Mutations in a minibinder against a TetR family regulator

The target was the transcriptional regulator TetR C-terminal Proteobacteria type domain-containing protein.

Target sequence: MSESLNDESLNAFNQRLFSLAQTLKIDAWVPENQVMDRVALSFRKLLNFLAQHPSETQQTLLVFPAVHKTRDELVAIVQGIFAEAQQNGVFREDISVALLAQFFTAMLLQMVQIPADPAGRHQQSLAAARLFCKGAWLGEDFASPED

Starting binder sequence: GFLDEVREEVKKMNAEELKRGIKEVEDEIKRIKREYPDDDPGAVARIVQLDEILLMLFMSLIDLQ

This is the structural model for those sequences.
Amino acid sequence: MSESLNDESLNAFNQRLFSLAQTLKIDAWVPENQVMDRVALSFRKLLNFLAQHPSETQQTLLVFPAVHKTRDELVAIVQGIFAEAQQNGVFREDISVALLAQFFTAMLLQMVQIPADPAGRHQQSLAAARLFCKGAWLGEDFASPED
Amino acid sequence: GFLDEVREEVKKMNAEELKRGIKEVEDEIKRIKREYPDDDPGAVARIVQLDEILLMLFMSLIDLQ
């Protein structure tokens, strides 16, 4: 079998993916109300790139046997970025950066499998950023009808 | 179309021009999000277009490095 139709093409794809992931950063000086926008941008950059390369994405990130290695490399890059964000006080310290990176990557890879056009991917990235940054629970504002 | 013309222009840009373009597109996205509701149809359409341009710029810069 042609294990992939072009190993050099898949390797080039992975290197471009990893280089793109290294551009994801959340500056220490970003105001709190802009952090969610930066996370949304991070999701959009990767989601749009993966959507433009569906065959390579499928073969390297979604289908066994390659899925673990490429995914682990992506997680490691994201973890390094999130470690800086946590050390700079941008991210909460009561969730490990390893879990934050796993959660981010899991959300990304699930989203890439949902059929979407570019406007849909924009909306997906906003929703993912809201969930990642704020959670699903309405909190105290939901707790009482008179509030 | 417009995005095809931008793509051809991006192919000609050097690293300094690409970095400046990235900054300009990121600033424009930030301005739109600050000035318009998240569900404004025109703002969404413009941000989607800017996201495509931003990806072209990043990929071109990565390819030069």

All structures and binding outcomes described here were predicted computationally, and none was measured by experiment.

The first trial introduced L55P into helix 3 of the binder, and the variant scored below the starting design. L55 had packed against the target's N48 and F49, whereas with proline the model could not place the binder with confidence. Proline lacks a backbone amide hydrogen and has little reach, so it probably disturbed both the helix and its packing. The starting design remained the incumbent, the best design so far.

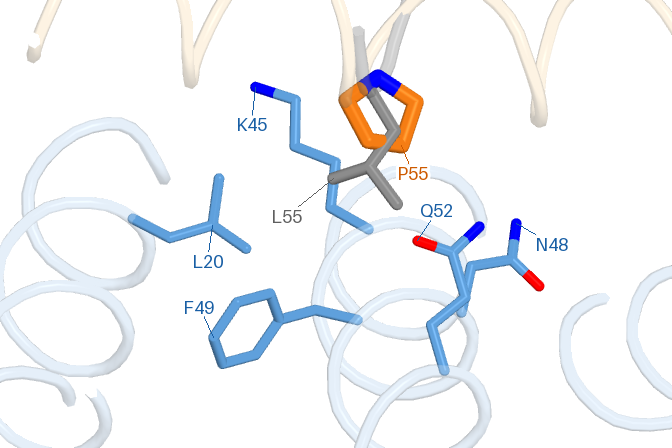
L55P laid onto the earlier design's pose, with the old side chain in gray, the new one in orange and target residues L20, K45, N48, F49 and Q52 in blue. Dashes in these pictures mark polar contacts in a single prediction; the description keeps to bonds found in a majority of the models.

Trial 2 made V48L, also in helix 3, and left the binder less likely to bind, by the model. The valine had rested against P118, A119 and H122 of the target, but no reliable pose emerged for the variant. Since both residues are hydrophobic, the likelier difficulty was leucine's greater length in a close-fitting site.

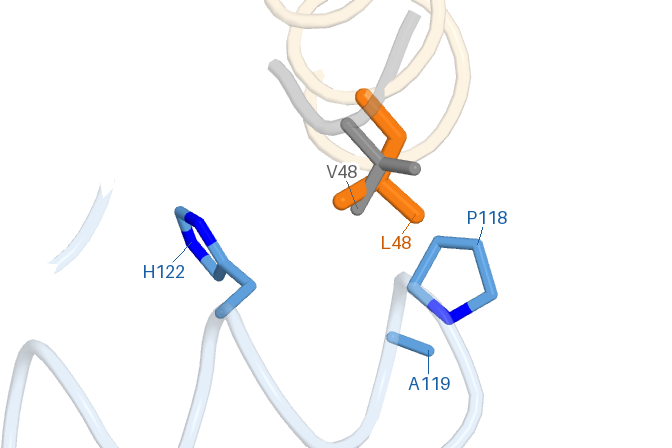
V48L beside target residues P118, A119 and H122.

With E26V in helix 2, predicted affinity fell in trial 3. The glutamate had only grazed the target's R38, L41 and K45, and the variant's placement was uncertain. Such light contact explains little, although a negative charge may have been useful near these basic target side chains.

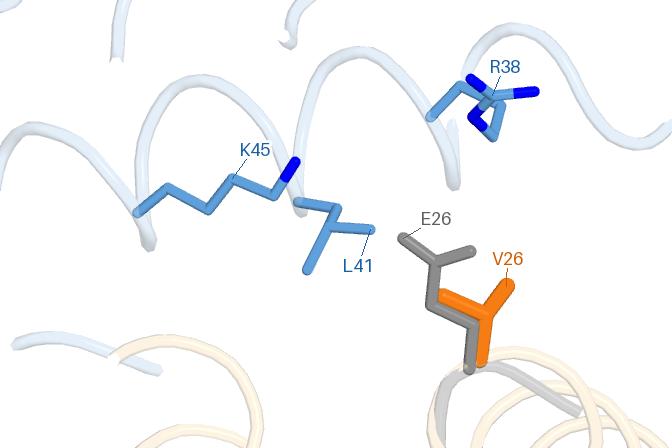
E26V with the target's R38, L41 and K45.

In trial 4, M59Q scored below the incumbent. This helix 3 methionine had packed against R16, L20 and F49 of the target, and the glutamine variant had no dependable binding mode. Glutamine is similar in length, which suggests that its polar amide was a poor partner for the largely nonpolar patch.

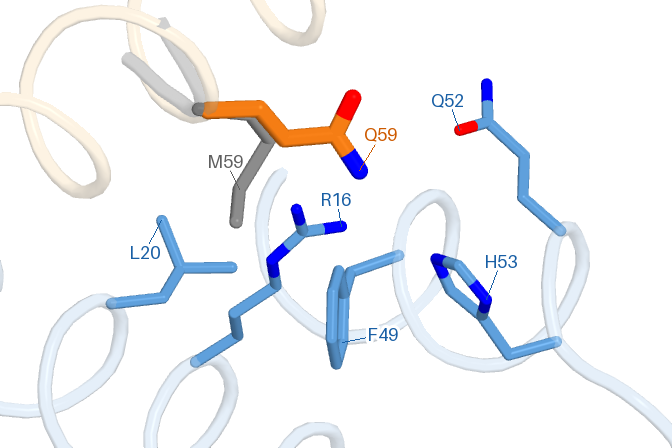
M59Q among target residues R16, L20, F49, Q52 and H53.

Trial 5 tested L55V, which lowered predicted affinity. The leucine's packing on target N48 and F49 again gave way to an uncertain pose. Valine is hydrophobic but shorter than leucine and less favorable in a helix. Together with the proline result, this suggested that the position needed leucine's reach, its helical preference or both.

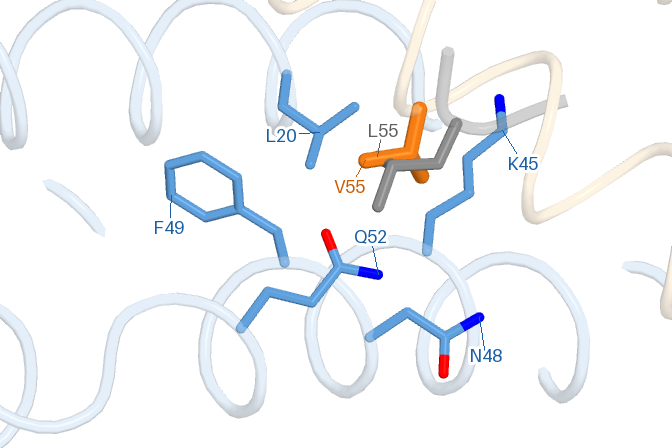
L55V near L20, K45, N48, F49 and Q52 of the target.

The mutation in trial 6 was K33H, in helix 2, and it made the binder more likely to bind, by the model. The lysine had packed against the target's D37 and formed a salt bridge with it, while the histidine kept only the packing. The contacts do not explain the gain, though a compact ring may cost less to immobilize than a flexible lysine. K33H was carried forward in the new incumbent.

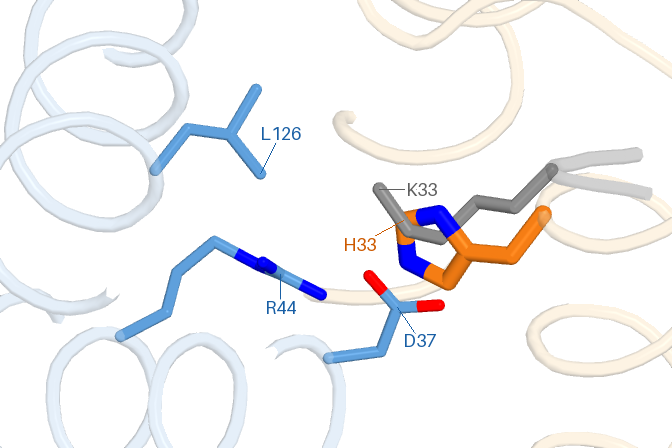
K33H with target residues D37, R44 and L126.

Predicted affinity fell steeply with D63S in trial 7. Near the end of helix 3, the aspartate had formed a salt bridge with R16 of the target, and with serine the binder could no longer be positioned reliably. A short, neutral hydroxyl side chain cannot balance arginine's charge, so this pair probably anchored one end of the interface.

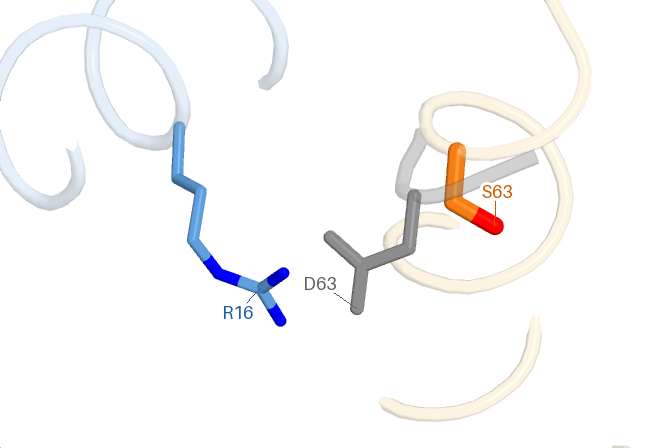
D63S beside the target's R16.

Trial 8 placed I47H in helix 3 and scored below the incumbent. The isoleucine had lain against the target's H122, and the model was unsure how the variant docked. The face of that target ring seemed better served by an aliphatic side chain than by another polar ring.

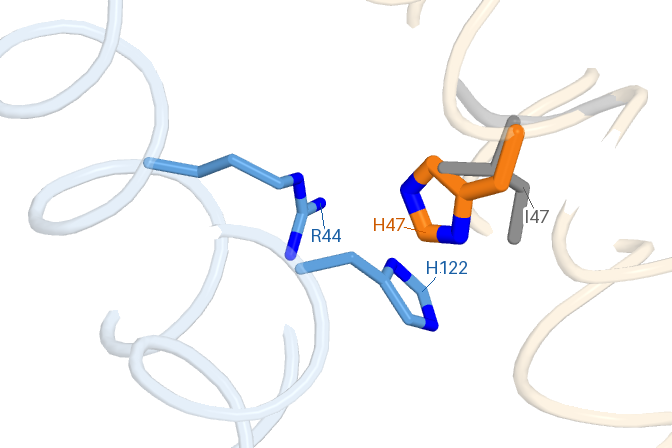
I47H with R44 and H122 of the target.

In trial 9, K30F in helix 2 produced a large rise in predicted affinity. The lysine had held its positive charge close to the target's R38. Phenylalanine instead packed against target D37, R38 and L41, and the binder's E26 now packed on L41 as well. The mutation probably helped both by removing a repulsion and by laying a broad ring on the leucine and the nonpolar stems of the charged residues. This variant, carrying K30F and K33H, became the incumbent.

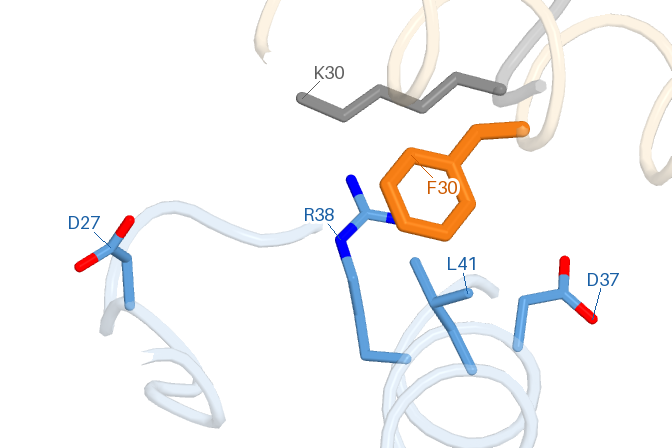
K30F among target residues D27, D37, R38 and L41.

S60Q, in trial 10, left predicted affinity essentially unchanged. Neither serine nor glutamine at this helix 3 position made a lasting contact with the target, so exchanging one neutral polar residue for another presumably had little to affect. The incumbent kept its serine.

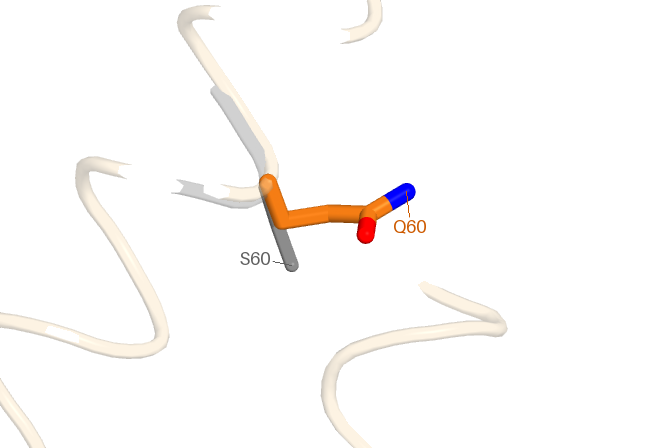
S60Q, with no target residue close enough to be drawn.

Trial 11 tried F30Y and scored about level with the incumbent. Tyrosine packed on the target's D37, R38 and L41 just as phenylalanine had. The shared aromatic ring appeared to be what mattered, with the hydroxyl tolerated but adding no evident benefit. F30 was retained.

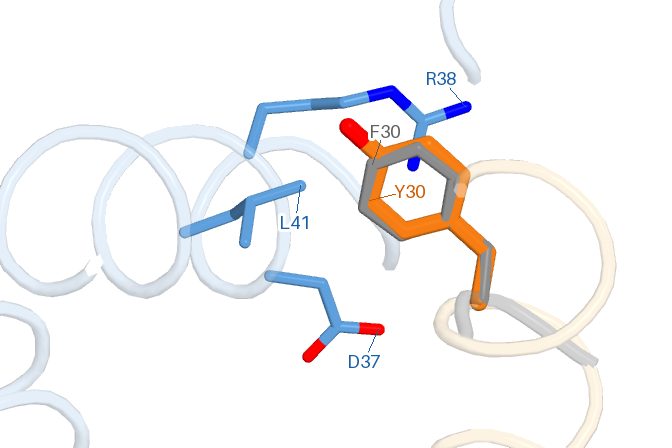
F30Y against the target's D37, R38 and L41.

With F58H in helix 3, the variant of trial 12 scored above the incumbent. Histidine preserved the phenylalanine's packing against target L20, T23 and K45 and added a hydrogen bond to K45. Elsewhere, the binder's R34 came to pack on the target's Q34. A ring with a polar nitrogen plausibly suited a site that combines nonpolar surface with hydrogen-bonding groups. F58H joined K30F and K33H in the incumbent.

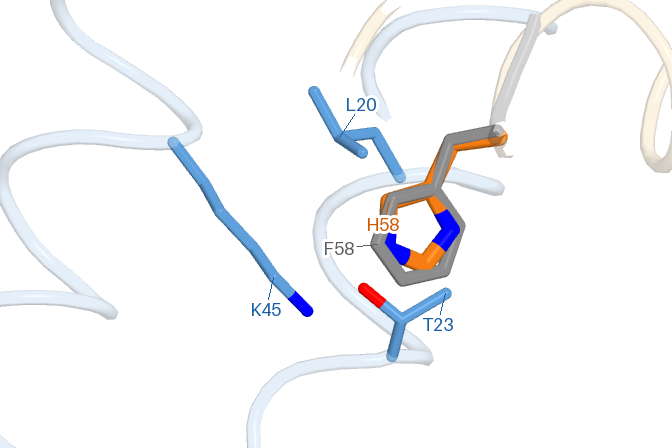
F58H with target residues L20, T23 and K45.

Trial 13 introduced R34P in helix 2, and the binder was about as likely to bind as before, by the model. The arginine's packing on target Q34 was replaced by a faint contact between proline and target D37. The binder's H33 gained a hydrogen bond to D37 and packing on the target's L126, while the binder's loop residue D38 made a backbone hydrogen bond to target Q123. These additions may have offset a loss, but they brought no net gain, and the mutation was not kept.

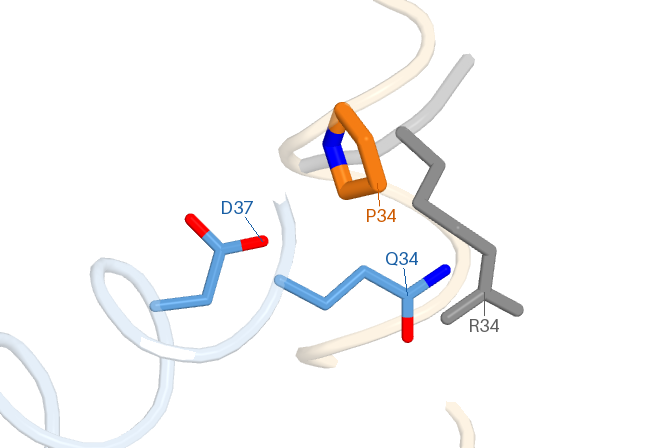
R34P near Q34 and D37 of the target.

In trial 14, E26F lowered predicted affinity. In the incumbent, the glutamate packed on the target's L41 and formed a salt bridge with K45, and phenylalanine retained only the packing. The binder's D38 also came near the like charge of target D37. A new hydrogen bond from binder E52 to target Q52 and packing of binder L55 on target L20 did not make up the difference. As valine had also scored lower here, the negative charge seemed more valuable than hydrophobic surface.

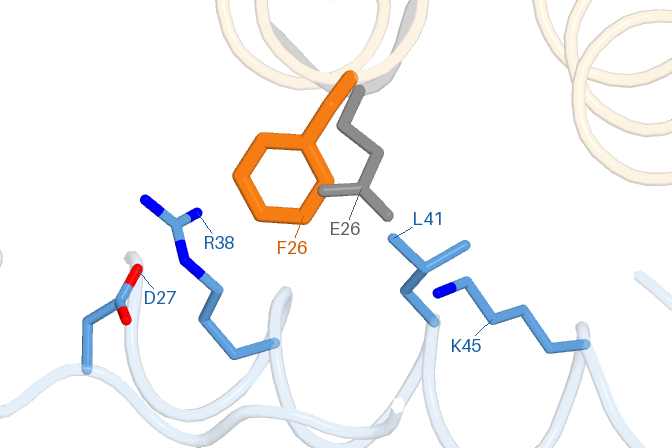
E26F with the target's D27, R38, L41 and K45.

R34M made no appreciable difference to predicted affinity in trial 15. Methionine only brushed the target's Q34, on which arginine had packed. Losing both the positive charge and most of that contact at no clear cost suggested that neither contributed much. The incumbent was unchanged.

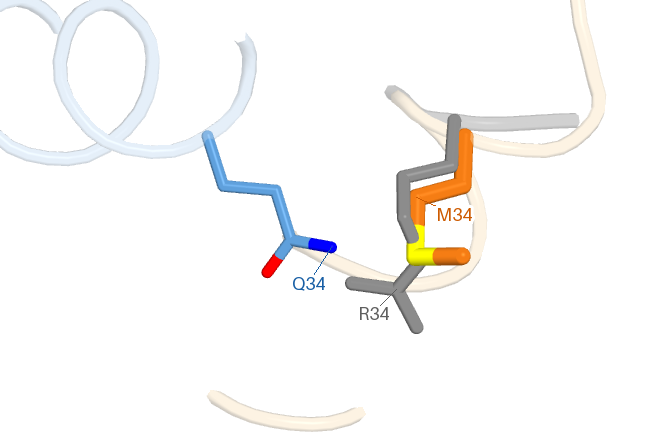
R34M beside target residue Q34.

Trial 16 tested R34N, which scored on a par with the incumbent. In place of arginine's packing on Q34, asparagine made only glancing contact with the target's N33 and Q34. Proline, methionine and asparagine had thus all performed much like arginine, as would be expected of a peripheral position, and R34 stayed.

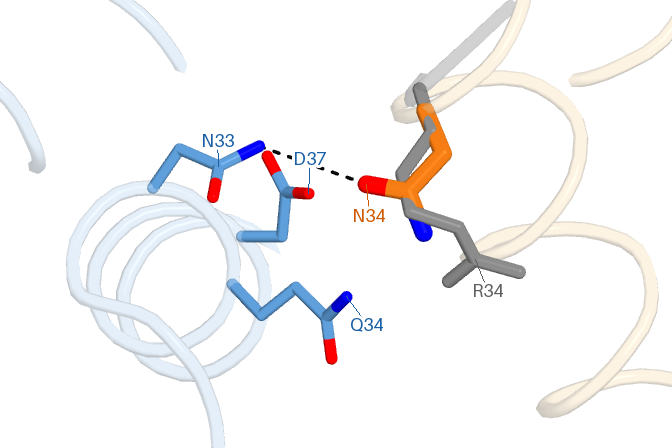
R34N near the target's N33, Q34 and D37.

With D51A in trial 17, the binder became far less likely to bind, by the model. This helix 3 aspartate had packed against the target's R44 and formed a salt bridge with it, and the alanine variant yielded no trustworthy pose. Alanine is well suited to helices, so the loss of the charged partner for R44 was a more plausible cause than damage to the fold. The mutation was discarded.

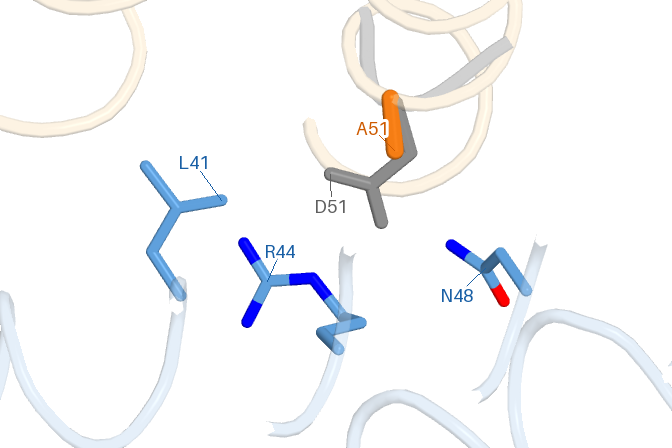
D51A laid onto the earlier design's pose, with target residues L41, R44 and N48.

The best design overall was that of trial 12, which differed from the start by K30F, K33H and F58H. It scored far above the starting design, and its interface was predicted with confidence.

Final binder sequence: GFLDEVREEVKKMNAEELKRGIKEVEDEIFRIHREYPDDDPGAVARIVQLDEILLMLHMSLIDLQ

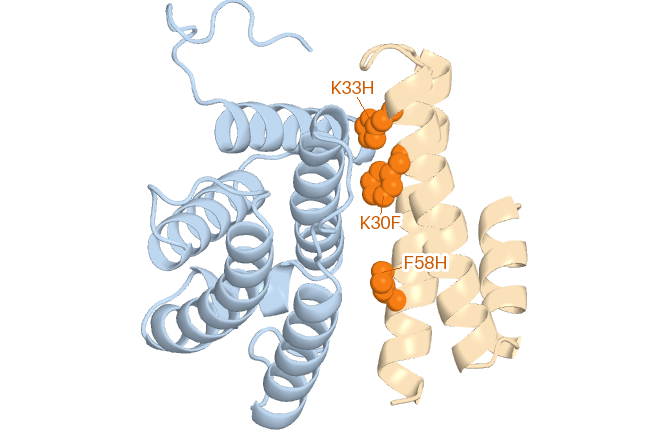
The whole final complex, with the target in pale blue, the binder in pale orange and the side chains that differ from the start as orange spheres.

For this target, the predictions favored acidic binder residues facing its basic side chains. Binder D51 and D63, paired with target R44 and R16, were the costliest to replace, and binder E26 opposite target K45 was preferred to either hydrophobic substitute. Binder D38 also paired with target R130, although it was never mutated. Along helix 3, the predictions favored nonpolar side chains of the appropriate size: I47 against the target's H122, V48 against its P118, L55 against its F49, and M59 against its R16, L20 and F49. The binder's V44, L54 and I62 extended this packing but went untested.

Rings were favored at binder position 30, where phenylalanine or tyrosine covered target D37, R38 and L41, at position 33, where histidine lay against target D37, and at position 58, where histidine combined packing with a hydrogen bond to target K45. Binder positions 34 and 60 tolerated the substitutions tried. The predictions argued against placing a positive charge beside the target's R38, removing the binder's acids at 26, 51 or 63, using polar residues at 47 or 59, lengthening the side chain at 48, and putting valine or proline at 55.